Editing a minibinder against the UPF0102 protein AD998_17770

The target was the UPF0102 protein AD998_17770, from the Bacteroidota/Chlorobiota group.

Target sequence: MGKQKKNTLAKGLEQEQKALAFLENKGYTLLAQNYRYKKGEIDLIVQKENWIVFVEVRFRASNEFGYPEQTISASKKKLLLQTAEQYTYETAWQGNIRFDVVAILGDTLEHFEDAII

Starting binder sequence: LSEEEVRELAREYAKLANKYAEELVKLADRVEDEELSEALKRLAVRVLHHAIAAVENGRKGLEKAREILEEAERVIKEVARALGQ

The two are predicted to dock like this:
């Protein structure tokens, strides 16, 4: 765990906090952050009304342009679904679920509802 | 289109999306109007998102990616012209 790896973790957490603050301003409430089950991980789990929303945060610095490396494979989508199912089981959630993306370019944010599945 | 042609087109859209997003951010840094600057940056985010979606979802994502790329092209041309490029 060198200084470089610790700084990368701090940047990832910073971007997740930006995404969370944005969602909270839209009326969402945080239920879990960095939730893990087996090989799957969900960045943010939030709630608004009768919706639990599983959020992936995608970040690029404003000077990072190249072929998109943040695509989600079919196997990763399966892991995401399995992880979300475990969460709903653990919490006995009976309402609606959705899978969203929050995309960040530098300091600019967009929220894409129902964008994964 | 064949499935291979769909995948190749999605890759082409992704390359164009990266080019347009970079140009949008550069233009946003040059404009004095803060509202316009923010709109250009938000468009860059949308361009990148829909290009990723086209790669992930293939045929279903191509139309949205094409539409956002066409919008981005028009906006880039208009703003660049206004800036004297």
């Amino acid at each position: 765990m060198g200084k470089q790896k610790k700084n990368t973790l701090a940047k990832g957490l910073e971007q997740e906090q930006k995404a969370l603050a944005f969602l909270e301003n839209k009326g969402y409430t945080l239920l879990a952050q960095n939730y893990r089950y087996k090989k799957g991980e969900i960045d943010l789990i939030v709630q608004k009304e009768n919706w639990i929303v599983f959020v992936e945060v995608r970040f690029r610095a404003s000077n990072e342009f190249g072929y998109p490396e943040q695509t989600i494979s079919a196997s990763k989508k399966k892991l995401l679904l399995q992880t979300a199912e475990q969460y709903t089981y653990e919490t006995a959630w009976q309402g609606n679920i959705r899978f969203d993306v929050v995309a960040i370019l530098g300091d600019t944010l967009e929220h894409f509802e129902d964008a994964i599945i | 289109l064949s499935e291979e042609e769909v995948r190749e087109l999605a890759r082409e859209y992704a390359k164009l999306a990266n080019k347009y997003a970079e140009e949008l951010v550069k233009l946003a840094d040059r404009v004095e109007d803060e509202e316009l600057s923010e709109a250009l940056k938000r468009l860059a985010v949308r361009v990148l998102h829909h290009a990723i979606a086209a790669v992930e979802n293939g045929r279903k994502g191509l139309e949205k990616a094409r539409e956002i790329l066409e919008e981005a092209e028009r906006v880039i041309k208009e703003v660049a012209r206004a800036l004297g490029q």

Every structure and binding effect described here was predicted by computation rather than measured.

The first candidate had glycine in place of Asn18 in the binder's first helix, with alanine in place of Arg46, valine in place of Ile52 and alanine in place of Glu56 in its second. The predicted effect was weaker binding than the starting design, which remained the incumbent. Gly18 lost hydrogen bonds to the target's Arg60 and Gly66 backbone, and Ala56 lost a salt bridge to Arg58 and a hydrogen bond to the Ile72 backbone. Val52 traded Arg58, Pro68 and Thr71 for Tyr67, while Ala46 stayed against Phe112. The missing polar contacts may have mattered, but no edit was isolated.

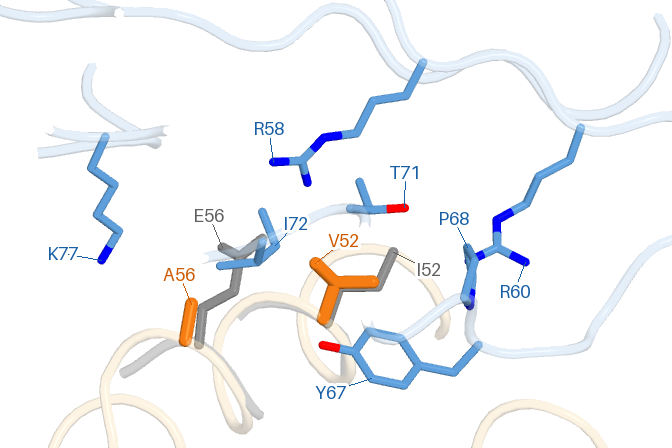
Valine in place of Ile52 and alanine in place of Glu56 near the target's Arg58, Tyr67 and Ile72, with old side chains gray, new ones orange and target residues blue. These views use one predicted model apiece and draw its polar contacts as dashes; a bond that most other predictions lack is treated as absent in the text.

Introduced together, threonine in place of Val25 and phenylalanine in place of Ala44 severely compromised the predicted affinity. The complex could no longer be modelled reliably. The binder's Val25 had rested on the target's loop residue Phe65, and Ala44 had only grazed Leu105. A hydroxyl beside the aromatic ring, or a bulky ring where a methyl had sat, could each have been responsible.

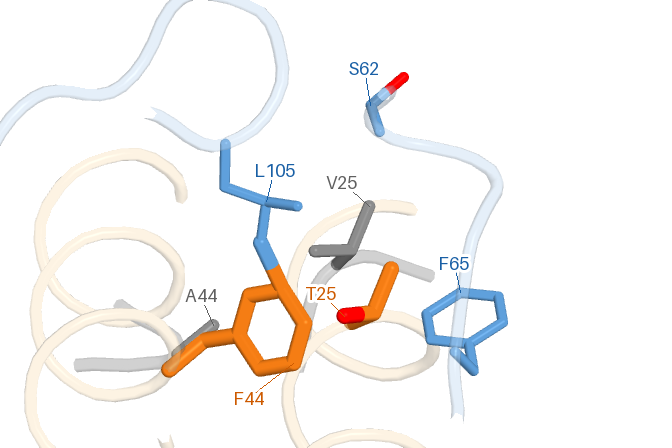
Threonine in place of Val25 and phenylalanine in place of Ala44, with the target's Phe65 and Leu105.

For isoleucine in place of Ala14, valine in place of Glu22, glutamate in place of Val55 and histidine in place of Glu56, the model expected binding to fall steeply. No dependable arrangement emerged. The original residues had lain along the target's Phe65, Tyr67, Thr71 and Ile72, and histidine could not supply the negative charge that Glu56 had offered the target's Arg58.

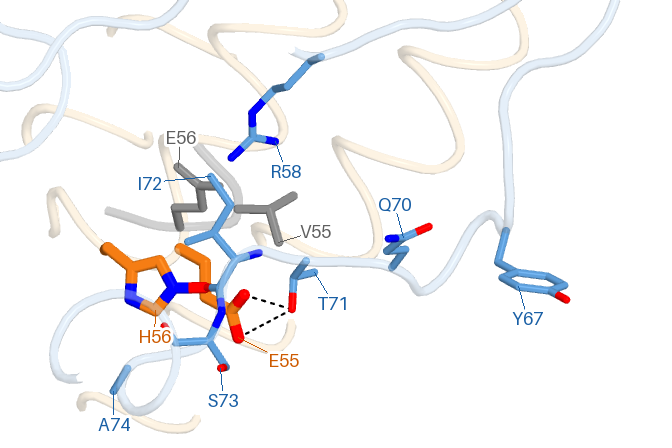
Histidine in place of Glu56 and glutamate in place of Val55, near the target's Arg58, Thr71 and Ile72.

The next candidate, with threonine in place of Arg46 and aspartate in place of Ile52, was judged stabilizing for predicted binding and became the incumbent. Thr46 kept the contact with the target's Phe112. Asp52 gave up isoleucine's packing and formed a salt bridge with the target's Arg60, which lost its hydrogen bond to the binder's Asn18. A carboxylate plausibly suited this arginine-bearing strand better than a hydrocarbon did, although the two edits were not separated.

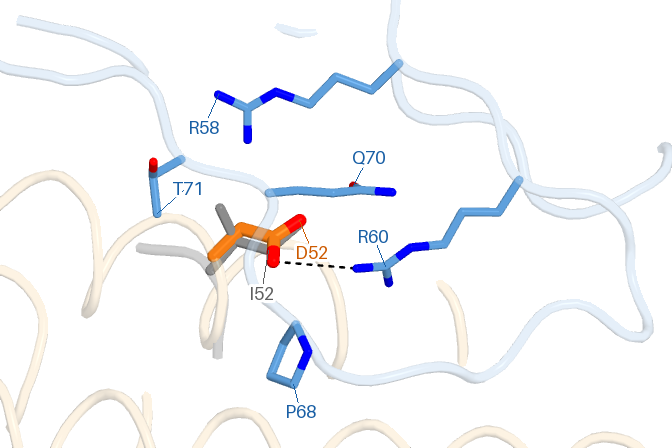
Aspartate in place of Ile52, with the target's Arg58, Arg60, Pro68 and Thr71.

A variant with glutamate in place of Lys15, tyrosine in place of Glu22, phenylalanine in place of His49 and lysine in place of Arg59 was predicted to bind more weakly than the incumbent. Tyr22 still met the target's Phe65, Glu15 brushed Tyr67, and Lys59, in the third helix, made no lasting contact. Phe49 added the target's Ala115 to histidine's partners, Val101 and Phe112, but the binder's Val45 lost Phe112. The larger ring may have disturbed its neighbour's fit.

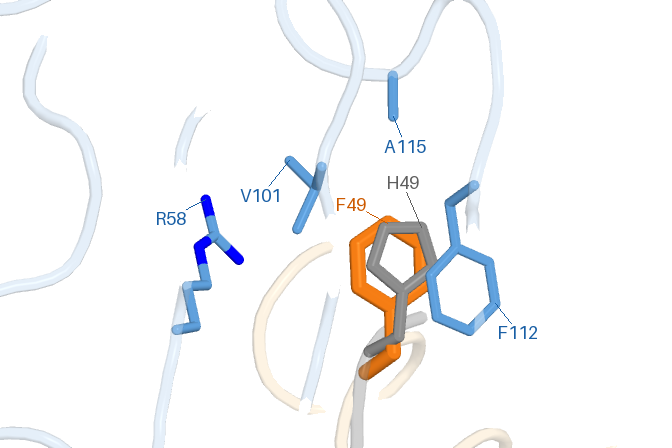
Phenylalanine in place of His49, with the target's Val101, Phe112 and Ala115.

With lysine in place of Ala14 and valine in place of His49, the binder was expected to bind far worse. Val49 retained the target's Phe112 but no longer reached Val101, and Lys14 only skimmed Glu69 and Thr71, much as alanine had skimmed Pro68. The binder's Asp52 also lost its salt bridge to Arg60, which returned to hydrogen bonding with Asn18. The damage thus seemed to extend beyond the edited positions.

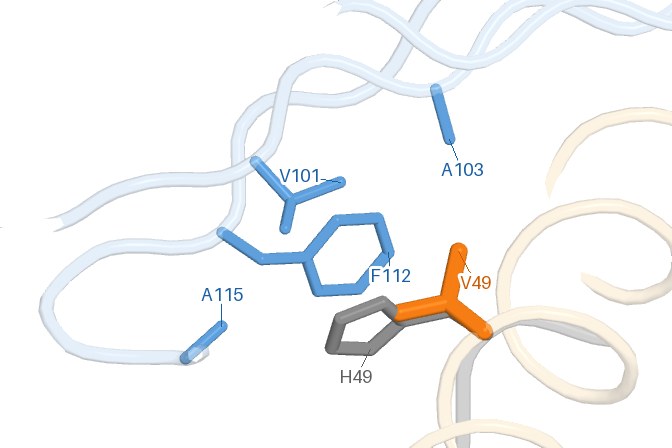
Valine in place of His49, with the target's Val101 and Phe112.

The likely effect of serine in place of Asn18, valine in place of Ala21, glutamine in place of Val25 and lysine in place of Val45 was, as modelled, much weaker binding. The binder's placement became uncertain. The first three positions had all leaned on the target's Phe65, while Val45, in the second helix, had nestled among Ala103, Leu105, Thr108, Glu110 and Phe112. Burying a charge on those largely nonpolar strands would be costly, though any of the edits could have contributed.

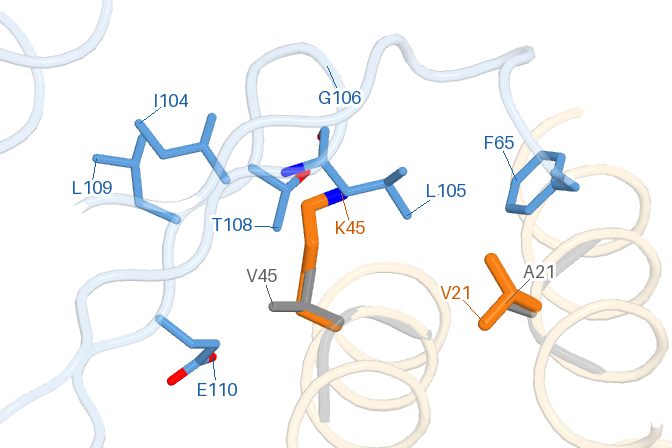
Lysine in place of Val45 and valine in place of Ala21, overlaid on the incumbent's pose near the target's Phe65, Leu105 and Glu110.

Introduced into the second helix, histidine in place of Lys41 and leucine in place of Asn57 sharply reduced the computed affinity. The model found no trustworthy binding mode. Lys41 had lain against the target's Thr108, and Asn57 had hydrogen bonded to Lys77. Leucine could not accept that bond, which offered a possible but unproven explanation.

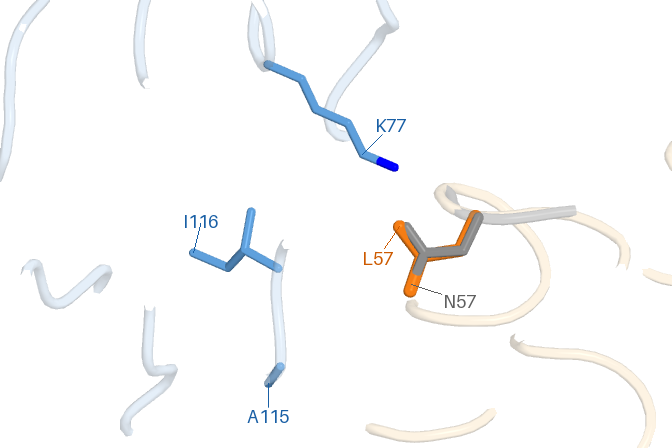
Leucine in place of Asn57, overlaid on the incumbent's pose beside the target's Lys77.

For glycine in place of Asn18 alone, the model expected binding to rise, and this candidate became the incumbent. Asparagine had touched the target's Phe65 and hydrogen bonded to the Gly66 backbone, whereas glycine hardly met Phe65. These contacts did not explain the gain, though removing the side chain perhaps let the loop settle more comfortably. The same edit had appeared in the first candidate, with different companions and without Asp52, so a losing combination had not ruled it out.

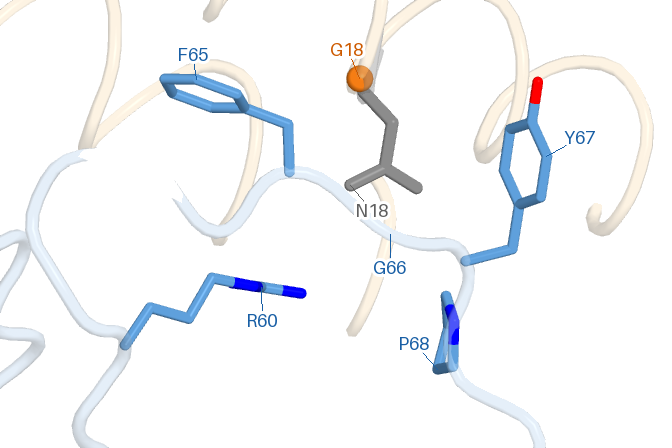
Glycine in place of Asn18, with the target's Arg60, Phe65 and Gly66.

Tyrosine in place of Lys15, together with leucine in place of Val45, was predicted to be strongly destabilizing for binding. Tyr15 lost the contact that lysine had by then made with the target's Tyr67, and Leu45 exchanged Phe112 for Leu109. The binder's Arg42 lost its salt bridge to Glu110, and Leu48 left Leu105. New bonds from the binder's Glu38 to Thr108 and Asp52 to Arg58 evidently did not compensate. The longer leucine may have shifted the helix along the target's strands.

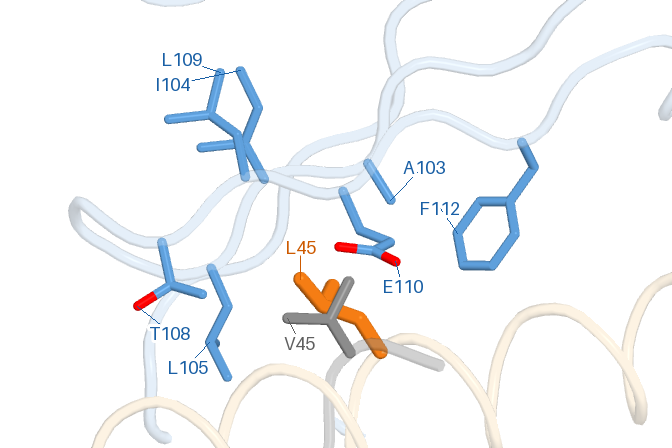
Leucine in place of Val45, with the target's Ala103, Leu105, Leu109, Glu110 and Phe112.

The variant with isoleucine in place of Lys15 and leucine in place of Val25, both in the first helix, was expected to bind less well than the incumbent. Leu25 reached the target's Ser62 and Leu105 as well as Phe65, but Ile15 let go of Tyr67. Broader contact at one position was no guarantee of a better design.

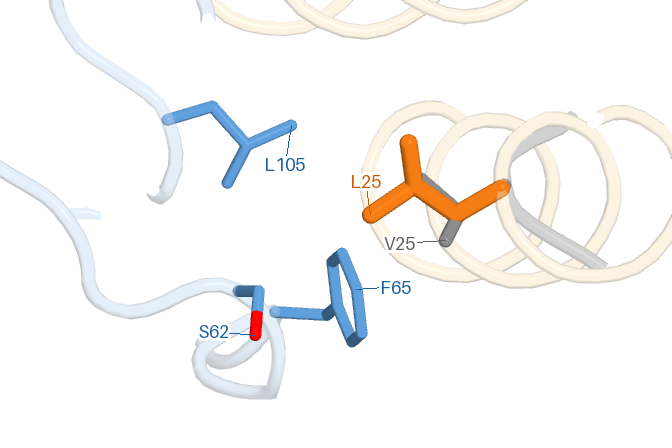
Leucine in place of Val25, with the target's Ser62, Phe65 and Leu105.

With tyrosine in place of Gly18 and tryptophan in place of Val45, the binder was predicted to hold the target much more weakly. It could not be positioned with any certainty. Both edits put large rings where small residues had faced the target, one beside Phe65 and one against the strands carrying Ala103 and Phe112, so crowding was a reasonable inference.

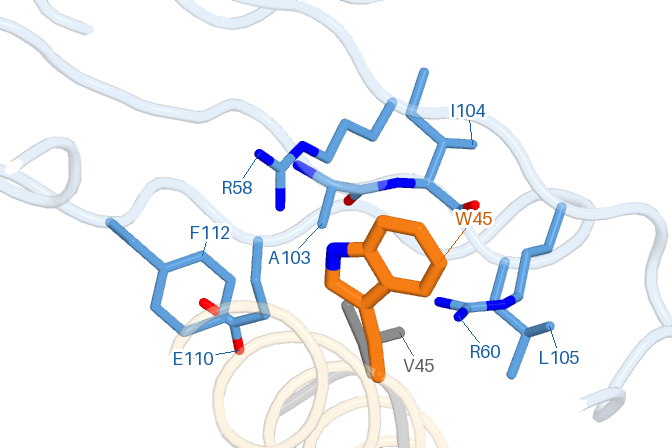
Tryptophan in place of Val45, overlaid on the incumbent's pose among the target's Ala103, Leu105 and Phe112.

The likely effect of glutamine in place of Arg30, arginine in place of Lys41, arginine in place of Thr46 and alanine in place of Gly61 was, as computed, stronger binding, and all four were carried forward. Arg41 kept the contact with the target's Thr108, and the restored Arg46 reached Glu110 as well as Phe112. Gln30 and Ala61 made no steady contact, though alanine might have firmed up the third helix. No single edit could be credited.

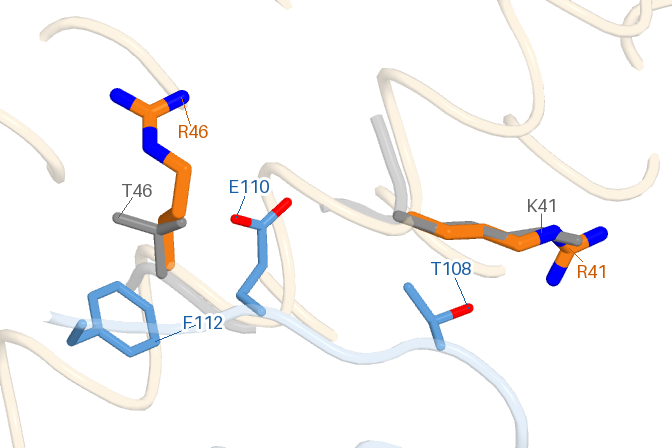
Arginine in place of Thr46 and arginine in place of Lys41, with the target's Thr108, Glu110 and Phe112.

Introduced together, lysine in place of Glu22, lysine in place of Arg46, isoleucine in place of Val55 and glutamine in place of Glu56 lowered the predicted affinity. Lys22 stayed on the target's Phe65, but Lys46 lost Glu110 and Ile55 lost Tyr67. Gln56 moved from Ile72 to Thr71 and offered Arg58 only a neutral hydrogen bond, probably a poorer match than glutamate's salt bridge.

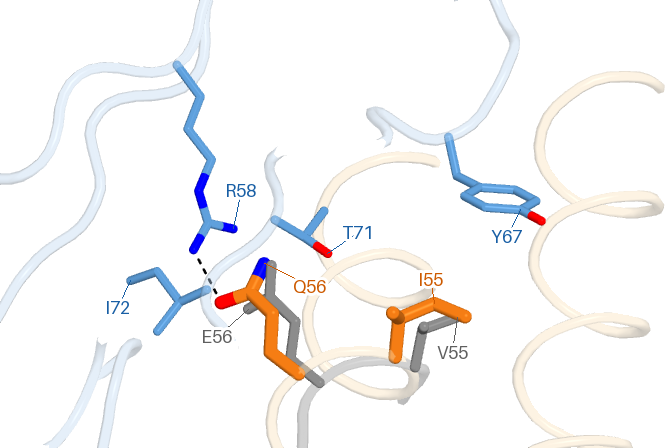
Glutamine in place of Glu56 and isoleucine in place of Val55, with the target's Arg58, Tyr67, Thr71 and Ile72.

For lysine in place of Asp52, the model expected binding to drop drastically. No credible complex was found. This lone edit removed the salt bridge to the target's Arg60 and put a positive charge near both it and Arg58. Repulsion would explain why lysine failed where neutral isoleucine had been tolerated.

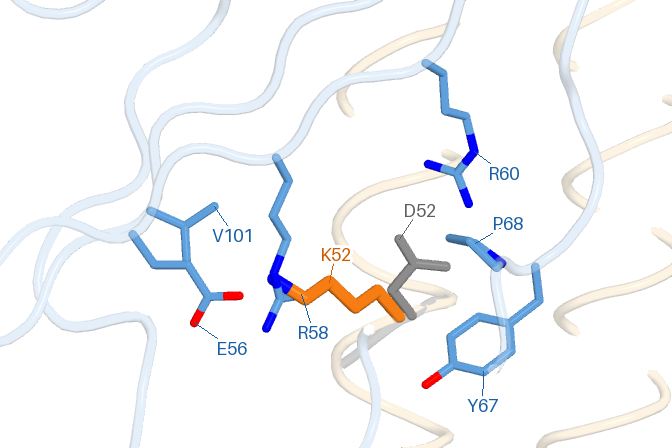
Lysine in place of Asp52, overlaid on the incumbent's pose near the target's Arg58 and Arg60.

Leucine in place of Arg42 was about neutral for predicted binding, and the incumbent stayed. Leu42 rested on the target's Thr108 and gave up the salt bridge to Glu110, while the binder's Val45 lost Glu110 and Leu48 lost Phe65. Either that salt bridge was worth little or the new packing made up for it.

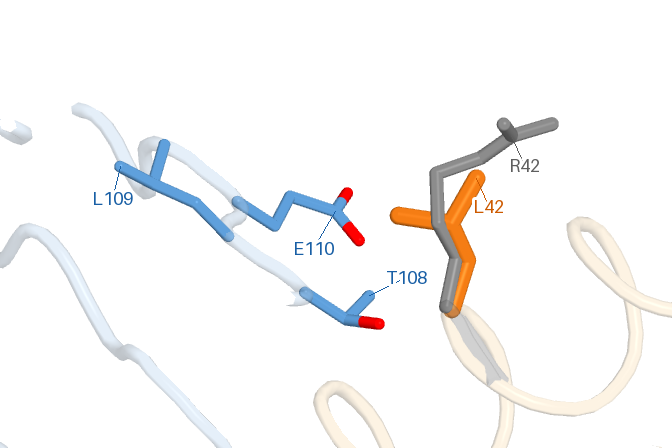
Leucine in place of Arg42, with the target's Thr108 and Glu110.

The variant with glutamine in place of Glu22 and leucine in place of Arg41 was predicted to bind more weakly than the incumbent. Both new residues kept their target partners, Phe65 and Thr108 respectively, and the binder's Asn57 gained Ile117. The contacts left the decline unexplained.

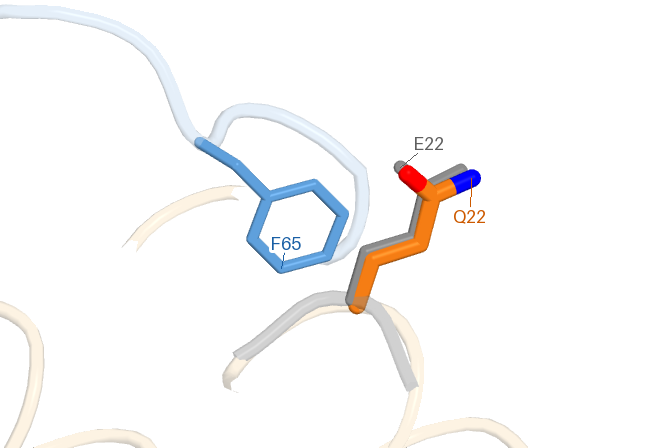
Glutamine in place of Glu22, beside the target's Phe65.

The best design overall was the thirteenth candidate, with a confidently modelled interface and far better predicted binding than the start. It differed from the starting binder by Gly18, Gln30, Arg41, Asp52 and Ala61.

Final binder sequence: LSEEEVRELAREYAKLAGKYAEELVKLADQVEDEELSEALRRLAVRVLHHADAAVENGRKALEKAREILEEAERVIKEVARALGQ

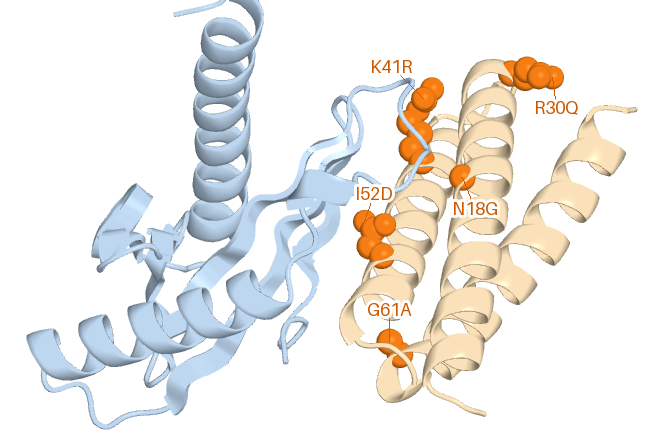
The whole final complex, with the target pale blue, the binder pale orange and side chains that differ from the start as orange spheres.

Against this target, the predictions favored a second helix that combined close packing with acidic side chains. The binder's compact Val45, with Leu48 and His49, covered the strands bearing the target's Val101, Ala103, Leu105 and Phe112. Its Asp52 and Glu56 paired with the target's Arg60 and Arg58, and Asn57 provided a polar partner for Lys77. Arginines at binder positions 41 and 46 lay on the target's Thr108 and Glu110, while position 42 accepted either arginine or leucine. In the first helix, the predictions favored Ala21, Glu22 and Val25 around the target's Phe65, with glycine at position 18.

The clearest thing to avoid was a positive charge at binder position 52. Candidates that enlarged or charged Val45, replaced His49 or Val25, removed the acid at position 22 or 56, or took the hydrogen bond from Asn57 were also predicted to bind worse, though those edits were only ever tested alongside others.